Nanobody design against a Burkholderia metallica NUDIX hydrolase

The target was a NUDIX hydrolase from Burkholderia metallica: MRERATVLCRRGDRILLVARSHARWALPGGRPKPDESLSDAARRELAEETGLACRNLRYLFRAAGKHKLHHVFLADLDAHAVARPSREIAHCAWFDRQAIASIDCSAPTPAIVELALDMTLDAPPVLFMIHVDAAQAVPTE

The starting nanobody, numbered sequentially along its chain, was: QLQLVESGGGLVQAGGSMRLSCAASRNIIRYVMGWHRQAPGKQRELVAKILYDVTIYADSVKGRFTISRDNTKNTVYLQMNSLKVEDTAVYYCAARLIGGNEYYWGQGTQVTVSS

Predicted complex (target, then binder):
Amino acid sequence: MRERATVLCRRGDRILLVARSHARWALPGGRPKPDESLSDAARRELAEETGLACRNLRYLFRAAGKHKLHHVFLADLDAHAVARPSREIAHCAWFDRQAIASIDCSAPTPAIVELALDMTLDAPPVLFMIHVDAAQAVPTE
Amino acid sequence: QLQLVESGGGLVQAGGSMRLSCAASRNIIRYVMGWHRQAPGKQRELVAKILYDVTIYADSVKGRFTISRDNTKNTVYLQMNSLKVEDTAVYYCAARLIGGNEYYWGQGTQVTVSS
């Protein structure tokens, strides 16, 4: 199974997605180069695809899809950072959670976003708050 | 609203296999489904989660446990292979609707692994 560094970028309640021309939306990311760590690949792919540099990169989990093993990282970005499509990426856009469920995404993208947000619901509401009707907190480990 | 009933637990020898089932009272296709476990004197911990075809596993069970789902039966499974004494716990099924924050829990099923 092919390994991929996959990057979740948050700005308030929104998640950054990228798309090549005429392609489905996906999270930024890519394969590590030979002798490149997954975290280094995550930083490099984010910068190459969007021009963004992150201050911190936190590993969340790995997720097995049908064809790829995604190593999912949460990127800590400057509040005023501006994503600009670069390399083979034609579009960058910020989507709220519900929009991601309805737009034309690559197959694993909506699931990875939901699983990643589930992991981050244990964080203080200020940093990862999204529009939710809270009844019970997500269990912590 | 959503009810979850675990089954399939019991006593098994170390190195053995066991399959847990979680029957849901409603269609589960749009739910994040998962298994958690709680050993005596320990906090409940995540074992595995599934949404659509995407799975995640705790490091302690990767390569030994497999989560799967059958949407036509509204059922989620946990196949546990190469069981260790450390896997002894009450195993809970959990569900959360995508877009929501509320988790629904089953009553749990005991798994005991003997040496």

All structures were computed, and each mutation's effect was judged from the modelled interface rather than measured.

The first candidate carried D53I in CDR2 and came out far behind the starting design in the prediction. D53 had only grazed target A64 and G65, yet with isoleucine the nanobody could not be placed reliably. Such light contacts did not explain the loss, though the loop may have needed a polar residue to hold its shape.

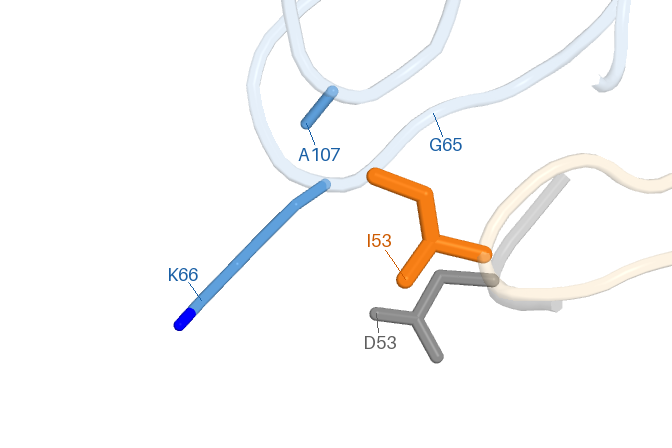
D53I near target G65, K66 and A107, overlaid on the earlier pose, with the old side chain gray, the new one orange and target residues blue. Only one of the repeated predictions is pictured each time, with dashes for its possible hydrogen bonds; the text goes by what most predictions agree on, which may be fewer bonds.

With G99V in CDR3, computed binding went up. Valine kept glycine's backbone hydrogen bond to target E114 and added packing against target R97 and Q98. The pose shifted, and binder L51 gained contact with target L115. The new side chain probably helped by covering helix surface that glycine had left bare. This candidate became the parent for further mutations.

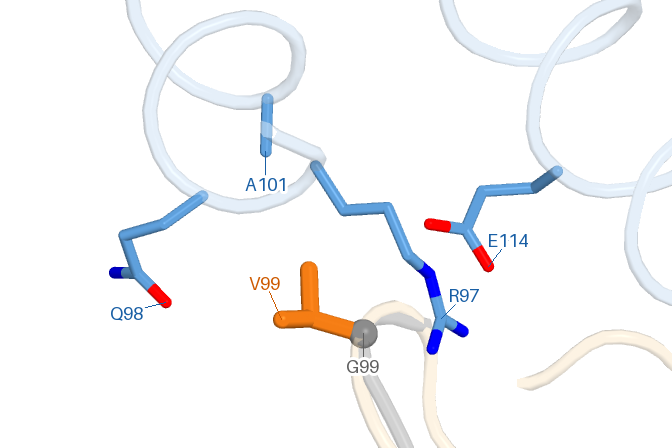
G99V beside target R97, Q98, A101 and E114, with the old binder overlaid on the new pose.

Shortening the neighboring CDR3 residue through I98V left computed binding essentially unchanged. Both side chains rested against target E114, despite a shift in pose, so isoleucine's extra carbon seemed to contribute little. The parent kept I98.

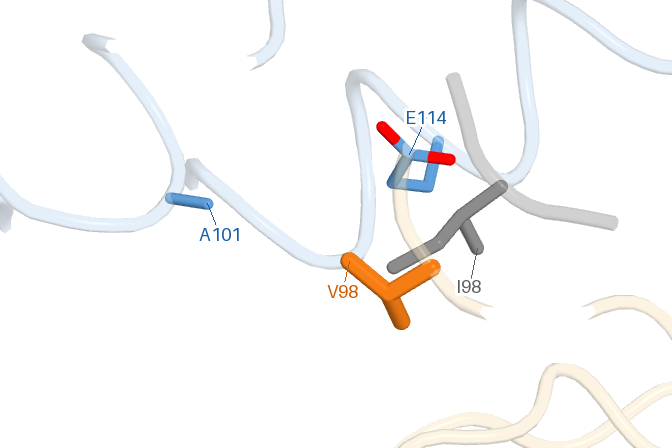
I98V with target A101 and E114.

The next candidate combined R30N in CDR1 with Y103K in CDR3 and came out ahead in the prediction. Binder position 30 made no lasting target contact in either form. Y103 had packed against target D118 and hydrogen-bonded to it, whereas K103 formed salt bridges with both target D118 and D122. As the pose adjusted, binder V32 met target D118 and binder K49 met target M119. A positive charge plausibly suited two acids a helical turn apart, although this comparison could not separate the mutations. Both were carried forward.

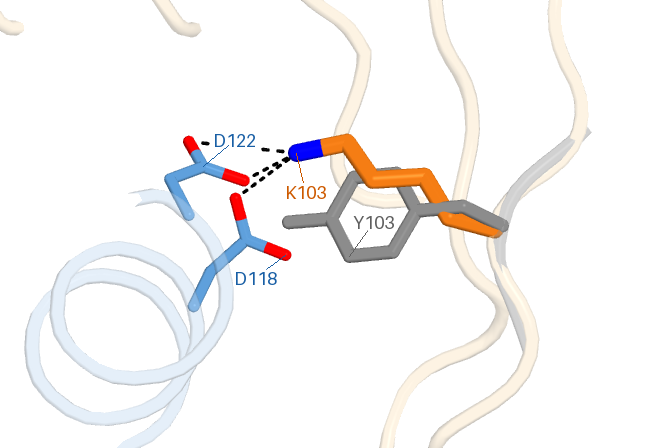
Y103K with target D118 and D122, the old binder superimposed on the new pose.

I56V in CDR2 finished about level with the parent in the prediction and was not kept. Isoleucine had touched target F61 and L115, while valine touched F61 and A63. One small hydrophobic contact apparently served as well as the other.

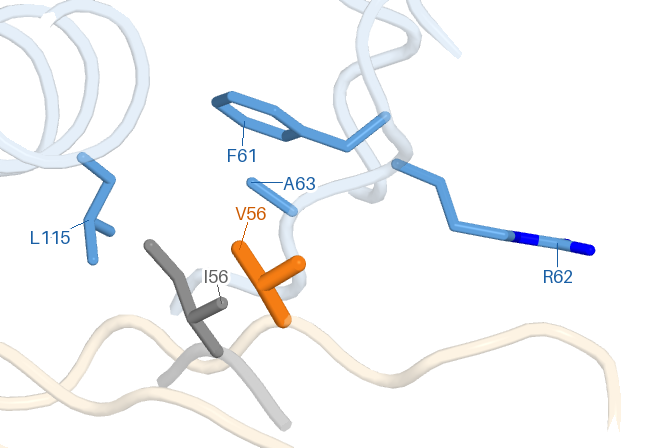
I56V among target F61, R62, A63 and L115.

Computed binding rose with G100E in CDR3. Glycine and glutamate made the same backbone hydrogen bond to target R97, so the contacts offered no clear explanation. Glutamate may have restrained the loop or felt a general attraction to the arginine, but no salt bridge appeared. This candidate became the parent.

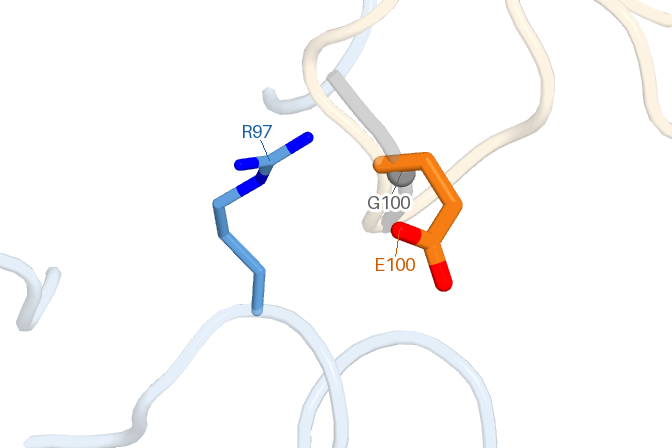
G100E next to target R97.

Pairing K49N in CDR2 with V99Y in CDR3 sent computed binding sharply down. K49 had formed salt bridges with target D118 and D122 and lain against L115 and M119. Asparagine managed only the L115 contact and a hydrogen bond to D118. Y99 retained the backbone bond to target E114 and spread over R97, Q98, A101 and E114, while binder N101 reached target L121. Losing the salt bridges was a likely cause, but the bulky tyrosine could have contributed.

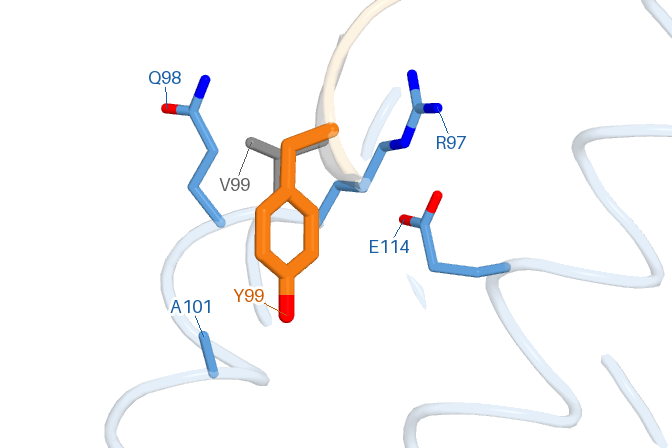
V99Y against target R97, Q98, A101 and E114.

V32D in CDR1 fell far behind the parent in the prediction. Valine had packed against target D118. Aspartate touched target L115 as well, but put a negative charge next to that of D118. The pose moved, binder K49 lost its contact with target M119 and its salt bridge to D122, and binder H36 lost its hydrogen bond to D122. Charge repulsion probably unsettled this whole stretch of the interface.

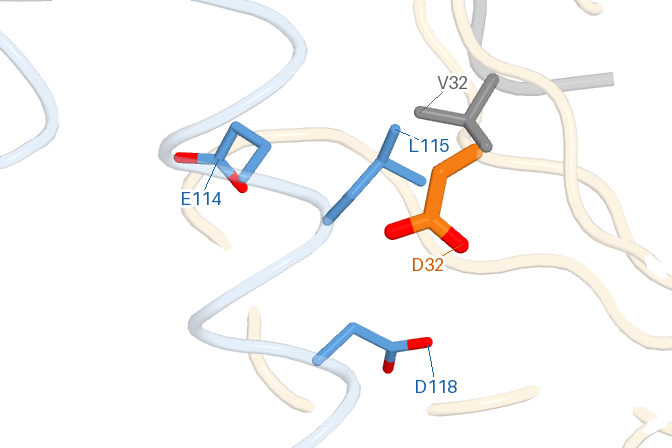
V32D facing target E114, L115 and D118.

Two CDR3 reversions, V99G and K103Y, together brought computed binding steeply down. Glycine kept the backbone bond to target E114 but gave up packing on R97. Tyrosine replaced the salt bridges to target D118 and D122 with a hydrogen bond and packing at D118 alone. Binder V32, H36 and L46 also lost their respective contacts with target D118, D122 and M119. This candidate alone could not show each reversion's share.

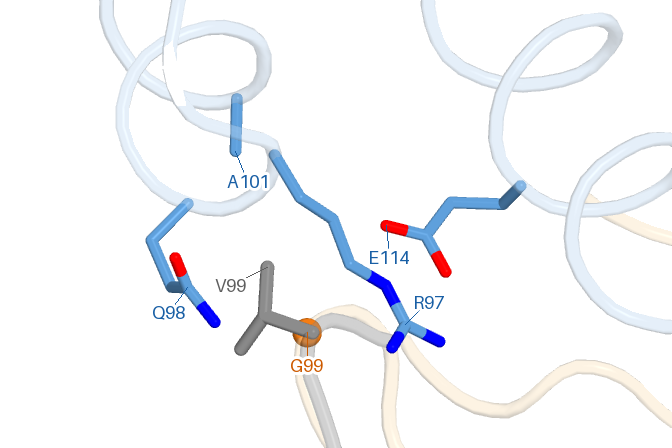
V99G with target R97, Q98, A101 and E114.

The candidate bearing L51Y in CDR2 came out far behind in the prediction. Tyrosine touched the same target residues as leucine, A111, E114 and L115, but the pose changed. Binder R96 gained a salt bridge to target D122 and binder I98 gained packing, while the hydrogen bond from binder H36 to target D122 and the contact of binder K49 with target L115 disappeared. The ring may have fitted this helix face only by displacing its neighbors.

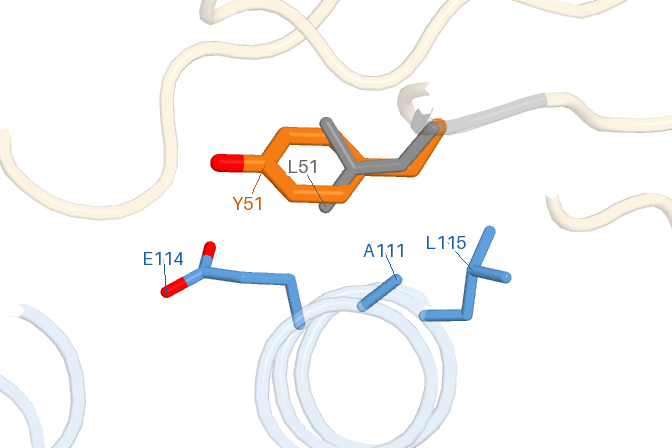
L51Y against target A111, E114 and L115.

When L51H and T55Y were made together in CDR2, computed binding went down. Histidine preserved leucine's contacts and added a hydrogen bond to target E114. Y55 kept threonine's backbone pairing with target A64 and also packed against it. Elsewhere, gains such as a salt bridge from binder R96 to target D122 came with losses, including binder H36's bond to D122. A polar ring may have suited leucine's largely hydrophobic site poorly, though neither mutation was tested alone.

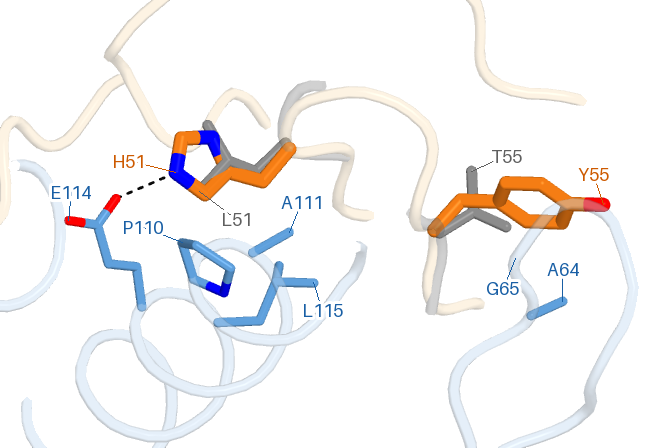
L51H and T55Y with target A64, G65, A111, E114 and L115.

L51I in CDR2 with V99F in CDR3 trailed the parent in the prediction. Isoleucine held on to target A111 and L115 but lost E114. Phenylalanine covered target R97, Q98 and A101, and its backbone bonded to R97 in place of E114. Binder R96 and N101 gained packing on target L117 and L121, respectively. Both mutated positions had thus let go of target E114, which may have outweighed the added packing.

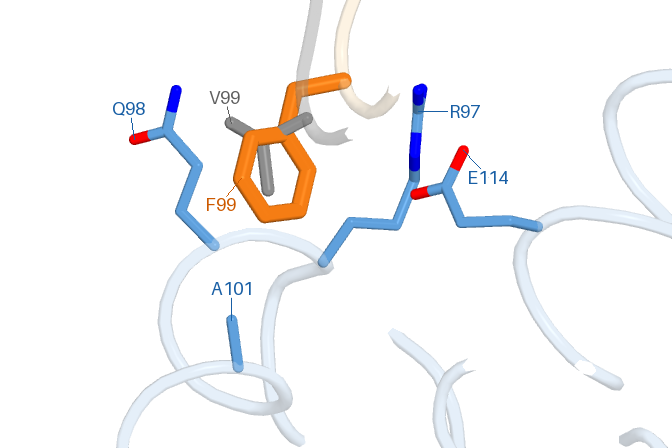
V99F beside target R97, Q98, A101 and E114.

Combining I56V in CDR2 with V99T in CDR3 lowered computed binding. V56 kept target F61 but lost A63, while T99 packed against target R97 and Q98 and retained the backbone bond to E114. Binder K49 lost target M119, and binder N101 gained target L121. Since I56V had been neutral in an earlier parent, suspicion fell on threonine, which has valine's shape but swaps a methyl for a polar hydroxyl.

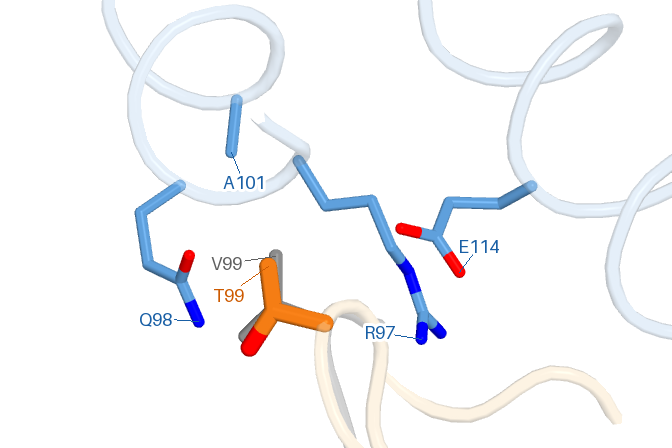
V99T near target R97, Q98, A101 and E114.

I56Q in CDR2 made no appreciable difference to computed binding. Glutamine still lay against target F61 but no longer against A63. Binder L46, K49 and L51 lost some packing, and binder N101 picked up target L121. Position 56 therefore appeared tolerant of both a shorter and a polar side chain, and the parent stayed unchanged.

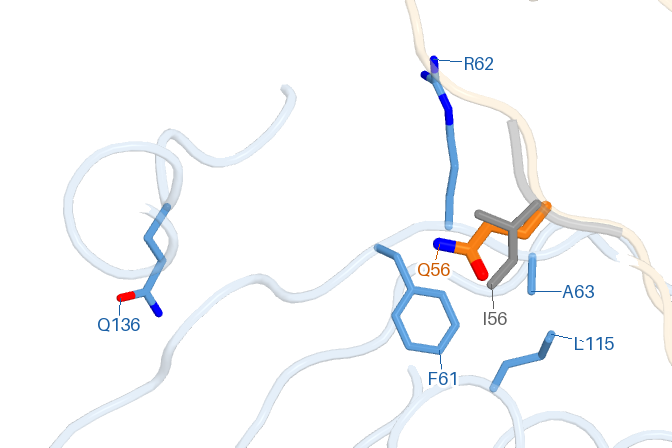
I56Q among target F61, R62, A63, L115 and Q136.

On its own, the CDR3 reversion V99G came out behind in the prediction. The backbone bond to target E114 survived and only the packing against target R97 was lost, supporting a role for the valine side chain. The drop was smaller than when K103Y had accompanied it, which suggested that binder K103 made a contribution of its own.

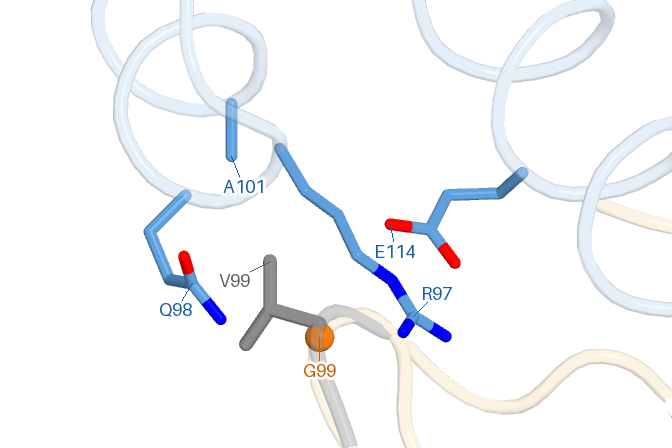
V99G alongside target R97, Q98, A101 and E114.

At the same position, V99D drove computed binding far down. Aspartate lost both the packing on target R97 and the backbone bond to target E114, and its charge sat close to that glutamate. The pose shifted, and binder L46 left target M119. Repulsion from E114 seemed to outweigh any attraction to the nearby R97.

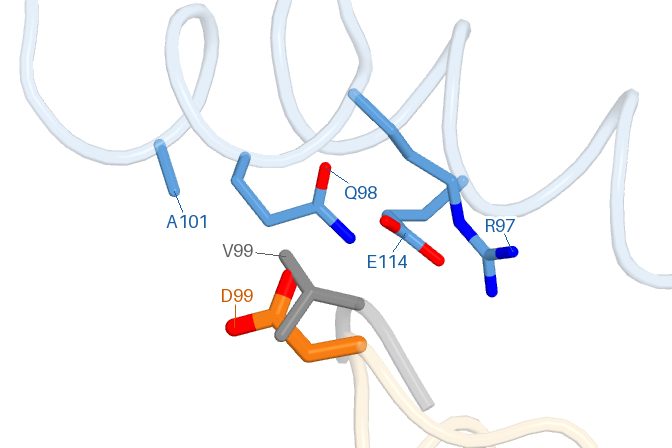
V99D with target R97, Q98, A101 and E114.

R96F in CDR3 ended far behind the parent in the prediction. Although close to the positive charge of target R97, the arginine had formed salt bridges with target E114 and D118, hydrogen-bonded to the E114 backbone and packed against D118 and L121. With phenylalanine, no dependable pose emerged, probably because an uncharged ring could replace none of those polar interactions.

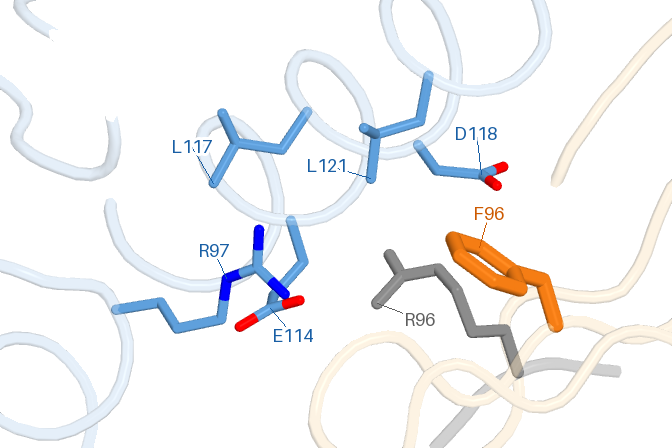
R96F amid target R97, E114, L117, D118 and L121.

The best design carried R30N, G99V, G100E and Y103K, and came out far ahead of the start in the prediction, with a confidently modelled interface: QLQLVESGGGLVQAGGSMRLSCAASRNIINYVMGWHRQAPGKQRELVAKILYDVTIYADSVKGRFTISRDNTKNTVYLQMNSLKVEDTAVYYCAARLIVENEKYWGQGTQVTVSS

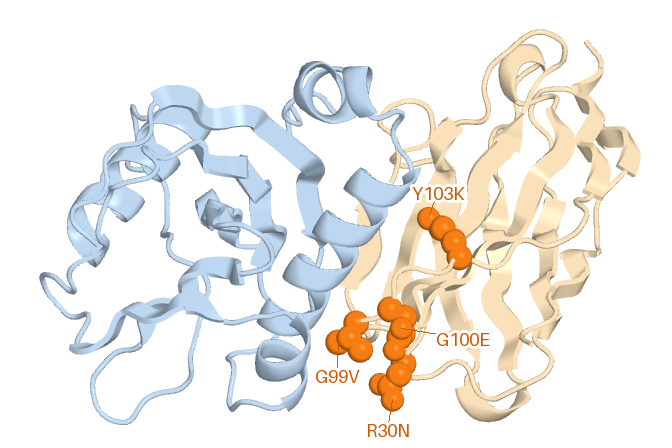
The whole final complex, with the target pale blue, the binder pale orange and side chains that differ from the start as orange spheres.

The predictions favored a binder that met the target's acidic helix face, E114, D118 and D122, with long, positively charged side chains. Binder R96, K49 and K103 filled that role. The evidence was most direct for R96, since the lysines were changed only in paired mutations. Beside these charges, modest aliphatic residues were favored: binder L51 over target A111, E114 and L115, binder V32 against target D118, and binder V99 against target R97. Backbone hydrogen bonds from binder T55, V99 and E100 to target A64, E114 and R97, respectively, accompanied this packing, and glutamate was preferred to glycine at position 100.

Binder positions 56 and 98 tolerated the substitutions tried. The predictions argued against aspartate at binder positions 32 or 99, where it approached target acids, and against glycine at 99, tyrosine at 51, isoleucine at 53 and phenylalanine at 96. Candidates with aromatic residues at 99 also fell behind, though always with a second mutation present. Overall, the modelled interface rewarded complementary charge and compact hydrophobic packing more reliably than added bulk.